# Side-chain replacements in a minibinder against a Chromobacterium XRE regulator

The starting design was a 65-residue minibinder, modelled with two helices lying against an XRE family transcriptional regulator from Chromobacterium.

Target sequence: MENKDIRRANLGRLINEYGTIRALADVVDTAPNYISEIKNGVRDMGHKLARKIEERTGKQSGWLDQLQEDDMSSDDVIVASSIDELAEKIGELETEKLHSLIAKALELHGRKKAT

Starting binder sequence: NSESSEEEAEEFLRSLIDDLEEVAKKNGWSEDEFEDAEEAIYEAFDDGVEKAKKLYEKFLAKAEQ

Folding the sequences together gives this model.
């Protein structure tokens, strides 16, 4: 997943958080149509705008460049009655999502063992 | 034209920005310089397509010198 795609997804999160494109644009101090065009993939969010948005919305620097746990929420909600059923459902994920799930699971398992 | 005036203005704006981007690349503008100009033109568009066009022409002339 390229950085521009990550930034566009996170921009959508901010739009949802603030309610409207205009509300977000007012906070960021930029044109609503500029936000809309980036959201729709017509323009790419550059580095300078990304940092401005983070500063104005109270996010940490680099937040727009990070995959968020909420992007993984549907992947984290898998209902299964057995290990075999769980494996079948996990195996149906897109390759990128499967790798992200496995990496996170290994990370969490490693933390538990470190105690 | 059967398109709305607003849609026509937005399409015109997109063409201006696309044009400026190509000229900026040819003339060695930094990514930051183009991003600043891009945002400024979108902000001017809020006041009307003619203001965005005038600002585009200013940036275009600057890039080609």
């Amino acid at each position: 997943m390229e950085n521009k795609d990550i930034r566009r997804a996170n921009l959508g999160r901010l739009i949802n958080e603030y309610g409207t494109i205009r509300a977000l644009a007012d906070v960021v101090d930029t044109a609503p149509n500029y936000i809309s065009e980036i959201k729709n993939g017509v323009r790419d969010m550059g580095h300078k705008l990304a940092r401005k948005i983070e500063e104005r919305t109270g996010k940490q620097s680099g937040w727009l460049d990070q995959l968020q746990e909420d992007d993984m929420s549907s992947d984290d909600v898998i209902v299964a009655s057995s290990i075999d059923e769980l494996a079948e459902k996990i195996g149906e994920l897109e390759t990128e999502k499967l790798h992200s799930l496995i990496a996170k699971a290994l990370e969490l398992h490693g933390r538990k063992k470190a105690t | 034209n059967s398109e709305s005036s607003e849609e026509e203005a937005e399409e015109f704006l997109r063409s201006l920005i696309d044009d400026l981007e190509e000229v900026a690349k040819k003339n060695g503008w930094s990514e930051d310089e183009f991003e600043d100009a891009e945002e400024a033109i979108y902000e001017a568009f809020d006041d009307g397509v003619e203001k965005a066009k005038k600002l585009y022409e200013k940036f275009l002339a600057k890039a080609e010198q």

On binder helix 1, R14 formed a salt bridge with target E37, lay against target V42 and made a backbone hydrogen bond with target R43. That arginine also met binder I17 and paired with binder D18.

On binder helix 2, E35 hydrogen-bonded to the backbone of target K48 and L49. Binder D36, E38 and E39 formed salt bridges with target K48, R43 and K52, respectively. Binder Y42 lay across target N33, Y34, E37 and R43, hydrogen-bonding to E37 and R43.

All structures and outcomes here were computed, and none was measured in an assay.

## Trial 1: Y42->W and E43->V

In this binder, Y42->W with E43->V reduced predicted binding. Binder W42 still covered target N33, Y34 and E37, but lost the tyrosine's hydrogen bonds and its contact with target R43. Binder V43, like the glutamate, only grazed the target. Elsewhere, binder E10 and F45 gained contacts with target N33, while binder R14 and E35 lost backbone hydrogen bonds. The missing hydroxyl may have mattered, although neither replacement was tested alone. The starting design remained the current lead.

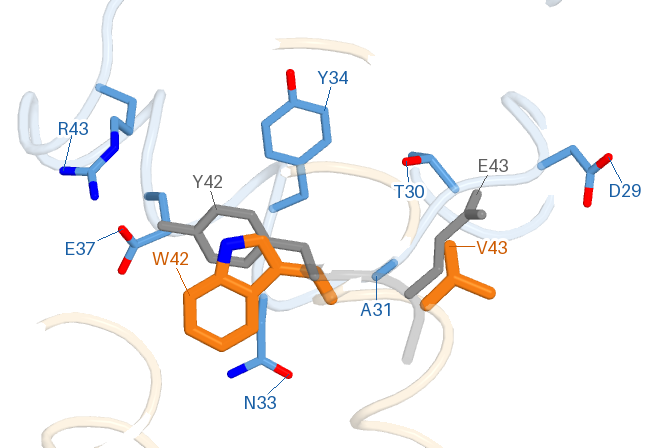
Y42->W and E43->V near target T30, Y34, E37 and R43, with old side chains in gray, new ones in orange and target residues in blue. Dashes in these pictures mark polar contacts in a single prediction; the text counts only contacts that most of the models share.

## Trial 2: R14->Y, Y42->W and F45->D

The variant with R14->Y, Y42->W and F45->D seemed, in the prediction, to bind far less strongly than the current lead. Binder Y14 touched target E37 but could not form a salt bridge, and binder W42 reached only target N33 and Y34. Position 45 stayed marginal. Binder E38 lost its hydrogen bond to target Y34 and sat near the like charge of target E37, which probably added to the cost.

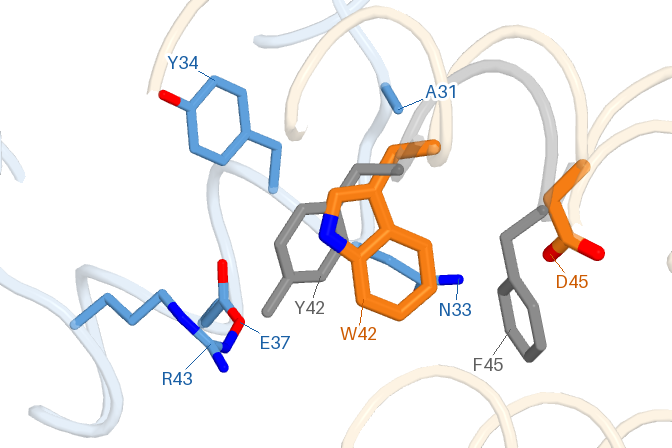
Y42->W and F45->D beside target N33, Y34, E37 and R43.

## Trial 3: S2->N, S4->M and E10->L

For S2->N, S4->M and E10->L, predicted binding improved relative to the current lead. Binder loop positions 2 and 4 had no stable target contact before or after. Binder E10 had none either, whereas L10 rested against target E37. Exchanging an acid for a nonpolar side chain beside a target glutamate plausibly added packing and eased repulsion, though the loop replacements may have contributed. All three were carried into the new lead.

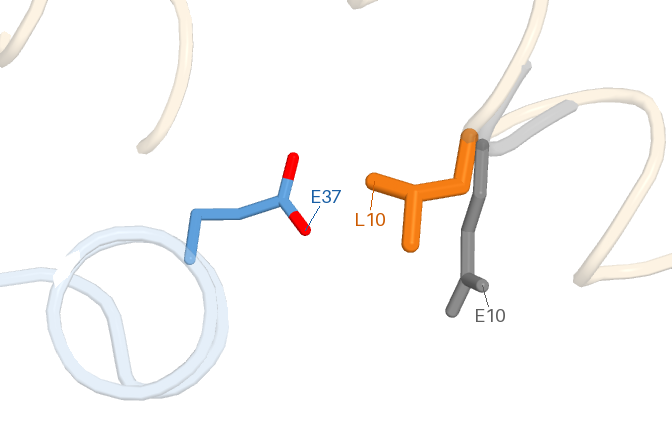
E10->L beside target E37.

## Trial 4: D32->M and E39->W

Taken together, D32->M and E39->W were predicted to give much looser binding than the current lead. Binder D32 had lain against target K48, while M32 only brushed target R7. Binder W39 spread over target Y34, K48, L49 and K52, but gave up the glutamate's hydrogen bond to target T30 and salt bridge with target K52. Broader packing apparently did not compensate for removing acids near these lysines.

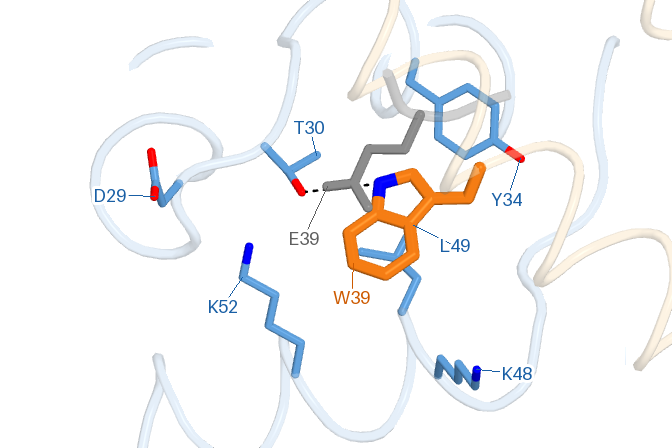
E39->W among target T30, Y34, K48, L49 and K52.

## Trial 5: R14->F, E38->L and Y42->Q

The replacements modelled here were R14->F, E38->L and Y42->Q, and they appeared to impair binding severely. The variant could not be placed reliably, so its contacts were unknown. The original side chains had supplied salt bridges and hydrogen bonds around target Y34, E37 and R43, and disrupting that network was a likely cause.

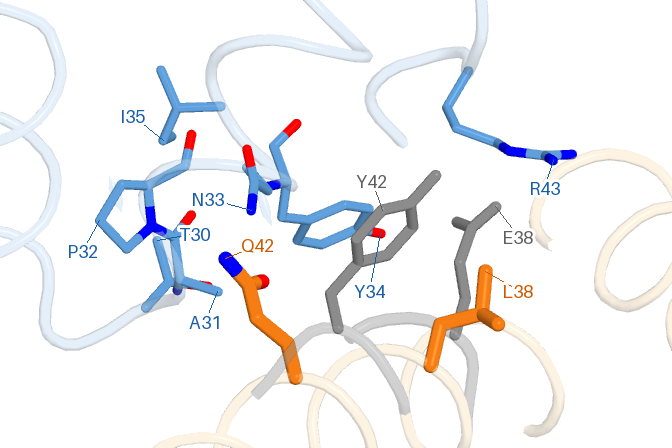
Y42->Q and E38->L laid onto the earlier design's pose, near target N33, Y34 and R43.

## Trial 6: L10->K, R14->H and D18->A

In this binder, L10->K, R14->H and D18->A lowered predicted binding. Binder K10 lost the leucine's contact with target E37 and only skimmed target N33. Binder H14 hydrogen-bonded to target E37 in place of the salt bridge. Target R43 lost both its pairing with binder D18 and its hydrogen bond with binder Y42. Reduced charge pairing may explain the decline.

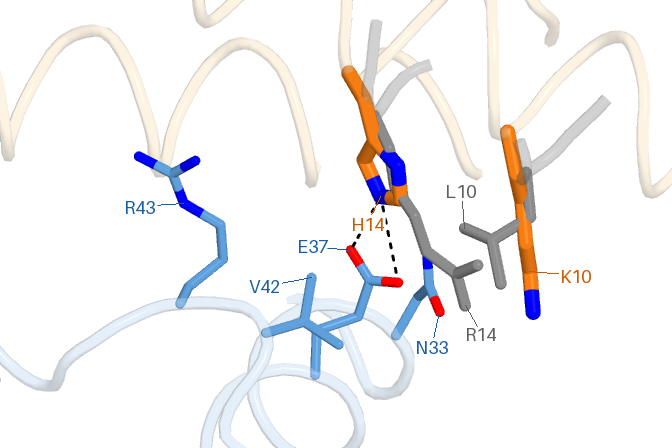
R14->H and L10->K near target N33, E37, V42 and R43.

## Trial 7: D18->T and Y42->L

As modelled, the variant with D18->T and Y42->L seemed to bind much less strongly than the current lead. No dependable pose emerged. Both original residues had engaged target R43, and the replacements removed the charge and the aromatic hydroxyl that had probably helped hold it.

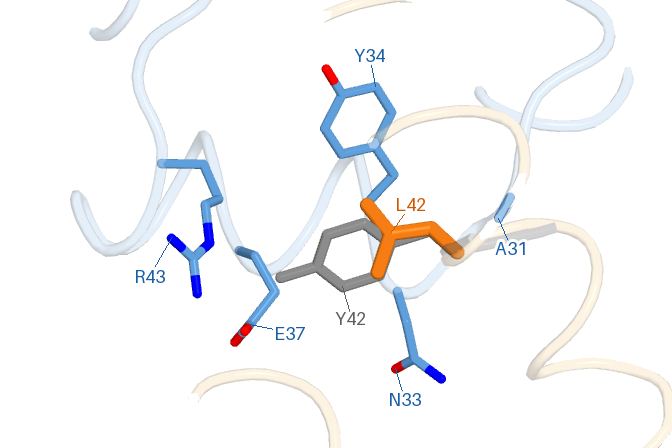
Y42->L laid onto the earlier design's pose, near target N33, Y34, E37 and R43.

## Trial 8: L10->A and E43->D

With L10->A and E43->D, computed binding weakened relative to the current lead. Binder A10 no longer reached target E37, while binder D43 stayed peripheral, just grazing target A31. The result was consistent with useful packing by the leucine, but did not isolate it.

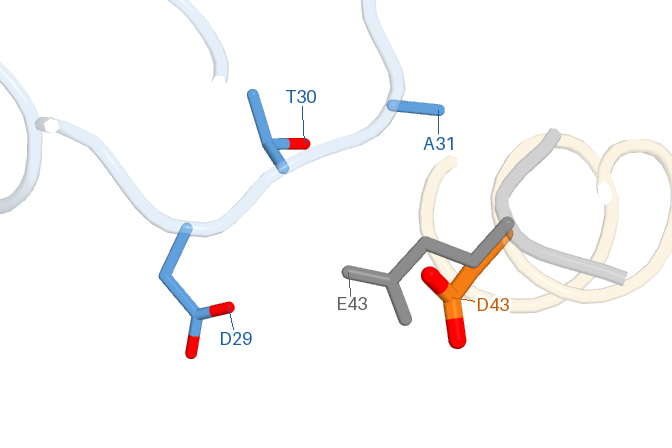
E43->D beside target D29, T30 and A31.

## Trial 9: E38->L and F45->L

As a pair, E38->L and F45->L were expected to make the binder hold far less tightly than the current lead. Its placement was uncertain. Binder F45 had scarcely met target N33, whereas binder E38 had bonded to target Y34 and R43, making loss of the carboxylate the more plausible explanation.

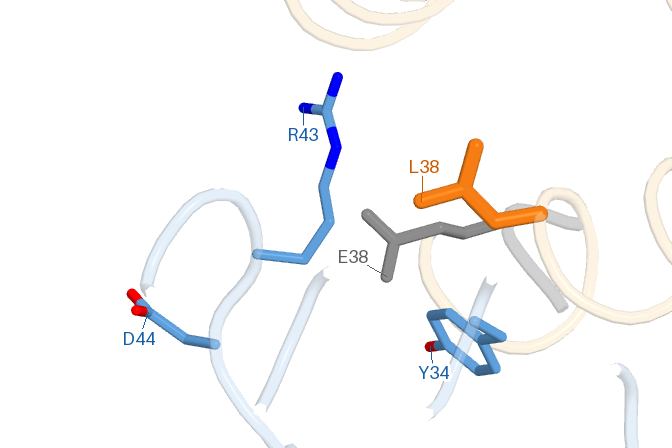
E38->L laid onto the earlier design's pose, near target Y34, R43 and D44.

## Trial 10: N1->S and E43->K

This trial modelled N1->S and E43->K, which appeared to enhance binding. Binder position 1 had no lasting target contact in either form. Binder E43 had only skirted target D29, T30 and A31, but K43 formed a salt bridge with D29 and settled against T30. The charge reversal probably turned an unfavorable approach between acids into an attraction. Both replacements were carried into the new lead.

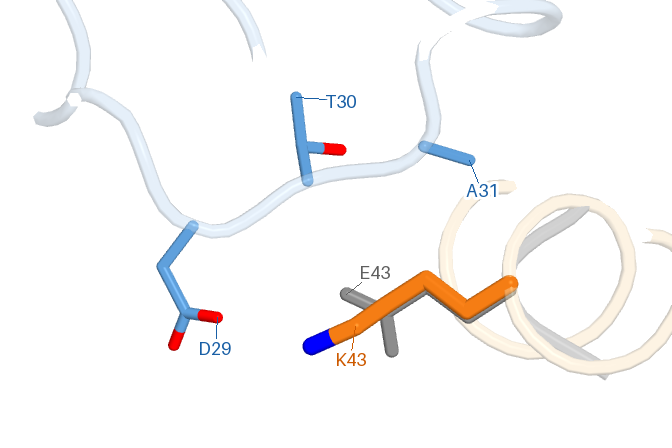
E43->K beside target D29, T30 and A31.

## Trial 11: K43->P and F45->N

In this binder, K43->P with F45->N sharply reduced predicted binding. Binder P43 touched target A31 but lost the contacts with target D29 and T30, and binder N45 lost a faint contact with target N33. Besides removing the salt bridge, proline may have strained helix 2, since it cannot donate a backbone hydrogen bond.

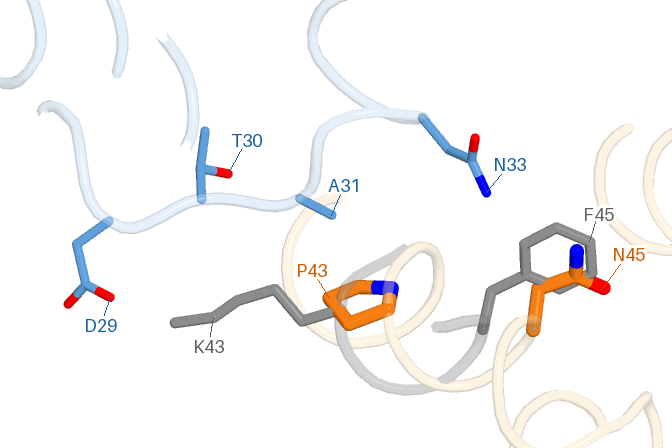
K43->P and F45->N near target D29, T30, A31 and N33.

## Trial 12: L10->D, R14->I and E39->L

The variant with L10->D, R14->I and E39->L seemed by prediction to bind far less strongly than the current lead. Binder D10 lost contact with the target. Binder I14 still lay against target E37 and V42, and binder L39 against target Y34, but the salt bridges to target E37 and K52 and the hydrogen bond to target T30 were gone. Nonpolar contact appeared to be a poor substitute.

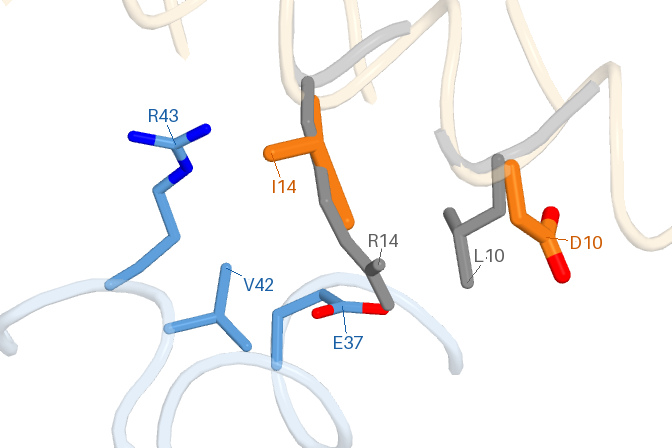
R14->I and L10->D near target E37, V42 and R43.

## Trial 13: E38->Y and E39->K

For E38->Y and E39->K, predicted binding was greatly weakened relative to the current lead. The prediction gave no trustworthy arrangement of the complex. The glutamates had paired with target R43 and K52, so a bulky neutral ring and a positive charge were probably mismatched to this basic surface.

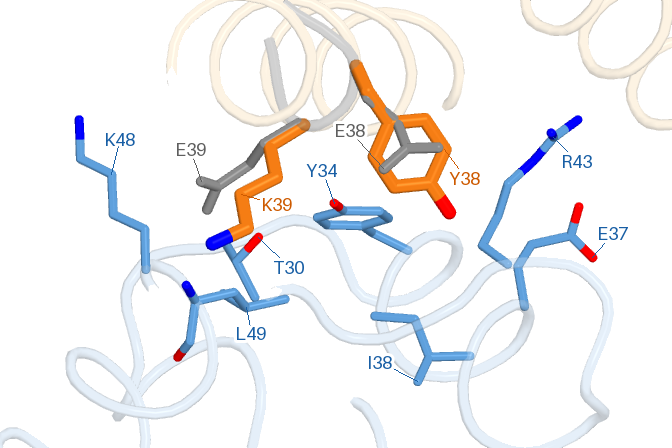
E39->K and E38->Y laid onto the earlier design's pose, near target T30, Y34, R43 and K48.

## Trial 14: R14->Y and I17->E

Taken together, R14->Y and I17->E were computed to leave the binder much less tightly bound than the current lead. Binder Y14 touched target E37 without a salt bridge. Binder E17 lay against target R43, as isoleucine had, but formed no salt bridge despite its charge. Binder E38 also lost its pairing with that arginine, and binder L10 left target E37, suggesting that the disturbance spread.

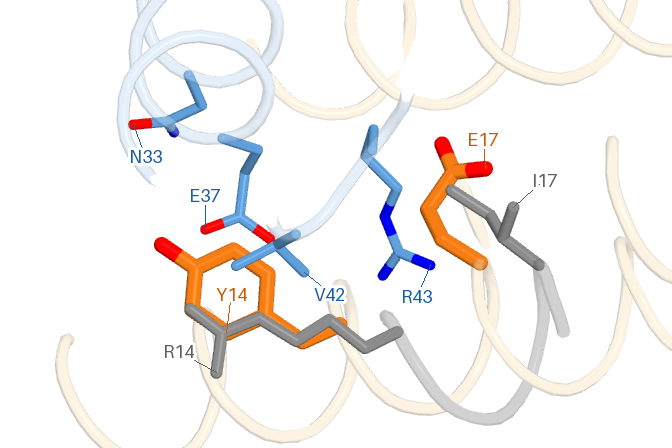
R14->Y and I17->E near target E37, V42 and R43.

## Trial 15: E39->F and F45->E

The modelled replacements were E39->F and F45->E, and they appeared to impair binding greatly. Binder F39 stayed against target T30 and Y34 but lost the hydrogen bond to T30 and the salt bridge with target K52. Binder E35, D36 and K43 also shed contacts. These losses apparently outweighed new contacts from binder E45 and L10 to target N33.

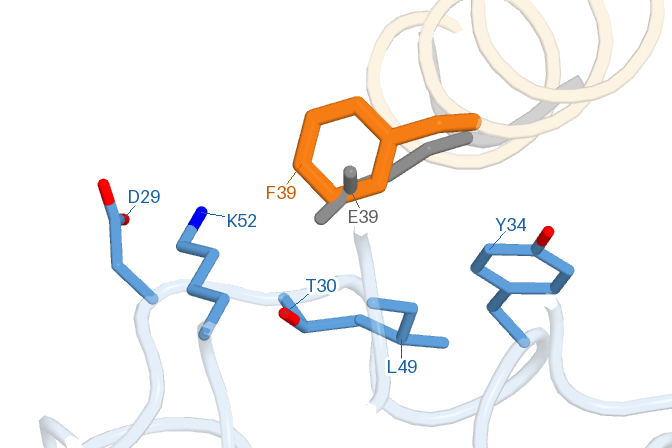
E39->F among target T30, Y34, L49 and K52.

## Trial 16: E35->P and Y42->L

In this binder, E35->P with Y42->L cut predicted binding steeply. No reliable pose was obtained. Binder E35 had hydrogen-bonded to the backbone of target G46, K48 and L49, which a proline side chain cannot do. Proline may also have distorted the helix, while leucine lacked the hydroxyl that had engaged target E37 and R43.

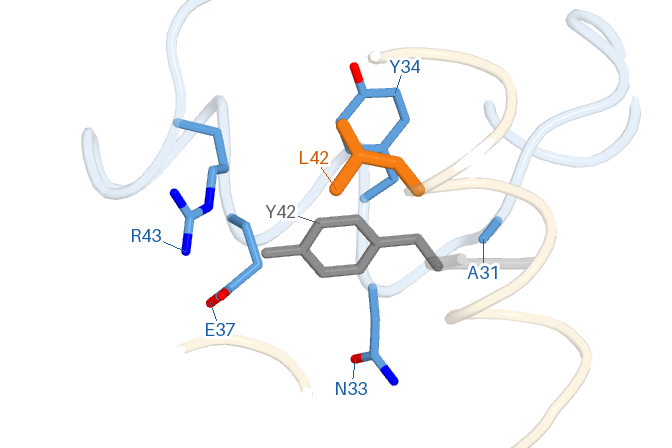
Y42->L laid onto the earlier design's pose, beside target Y34, E37 and R43.

## Trial 17: L20->V and D46->E

The variant with L20->V and D46->E seemed, as computed, to bind far less strongly than the current lead. It could not be positioned with confidence, although both replacements were conservative. Binder L20 had made no stable target contact, and binder D46 had only brushed target A31, P32 and N33. The contacts did not explain this result.

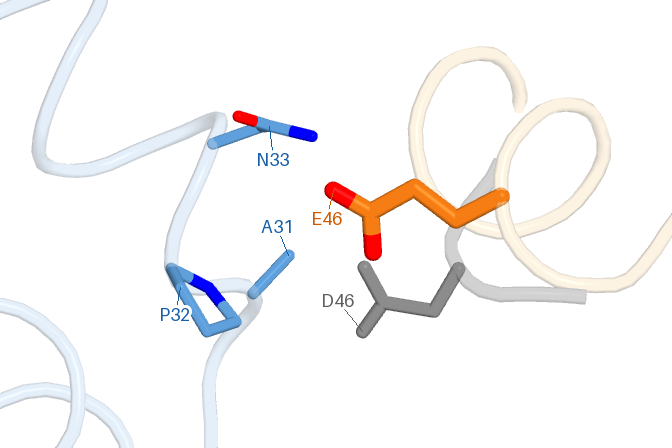
D46->E laid onto the earlier design's pose, near target A31, P32 and N33.

## Trial 18: E38->D and Y42->L

With E38->D and Y42->L, predicted binding fell far below that of the current lead. The pose was again unresolved. Aspartate kept the charge but may have been too short to engage both target Y34 and R43. Its effect could not be separated from that of Y42->L, which had accompanied a large decline each time it appeared.

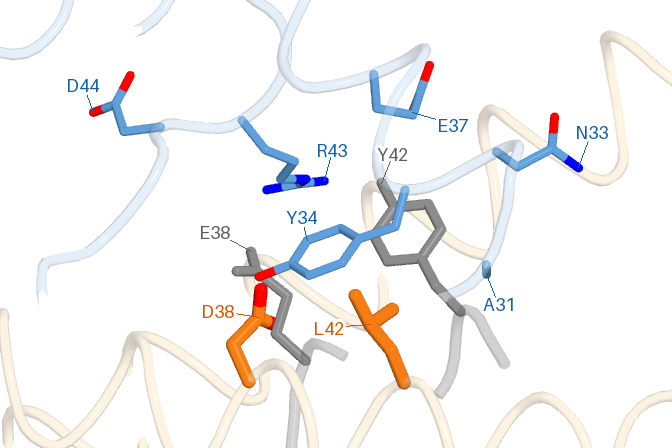
Y42->L and E38->D laid onto the earlier design's pose, near target Y34, E37 and R43.

## The final design and what the predictions favored

The best design came from trial 10 and carried N1->S, S2->N, S4->M, E10->L and E43->K. Its predicted binding was far better than that of the starting design, and its interface was modelled with confidence.

Final binder sequence: SNEMSEEEALEFLRSLIDDLEEVAKKNGWSEDEFEDAEEAIYKAFDDGVEKAKKLYEKFLAKAEQ

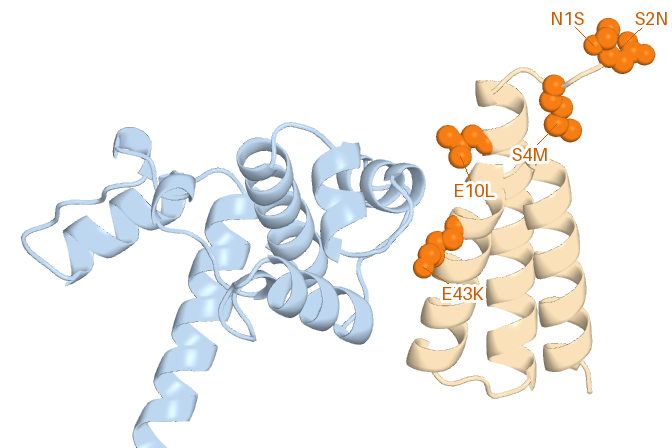
The whole final complex, with the target in pale blue, the binder in pale orange and side chains that differ from the start as orange spheres.

The predictions favored a binder that matched the target's charges patch by patch. At the center, target R43 was surrounded by a nonpolar side chain at binder position 17, acids at 18 and 38, and a tyrosine at 42 that also engaged target Y34 and E37. Acids at binder positions 32, 35, 36 and 39 suited the lysines and backbone around target K48 and K52. Positive residues belonged opposite target acids, with binder R14 facing E37 and binder K43 facing D29. Leucine was favored at binder position 10, beside target E37.

The predictions disfavored variants that traded the salt bridges at binder positions 14, 38 or 39 for nonpolar or aromatic bulk, replaced binder Y42, or put proline in helix 2. Because every trial combined replacements, these preferences remained inferences. Both predicted gains left the central polar network intact and added a chemically suitable contact at its edge.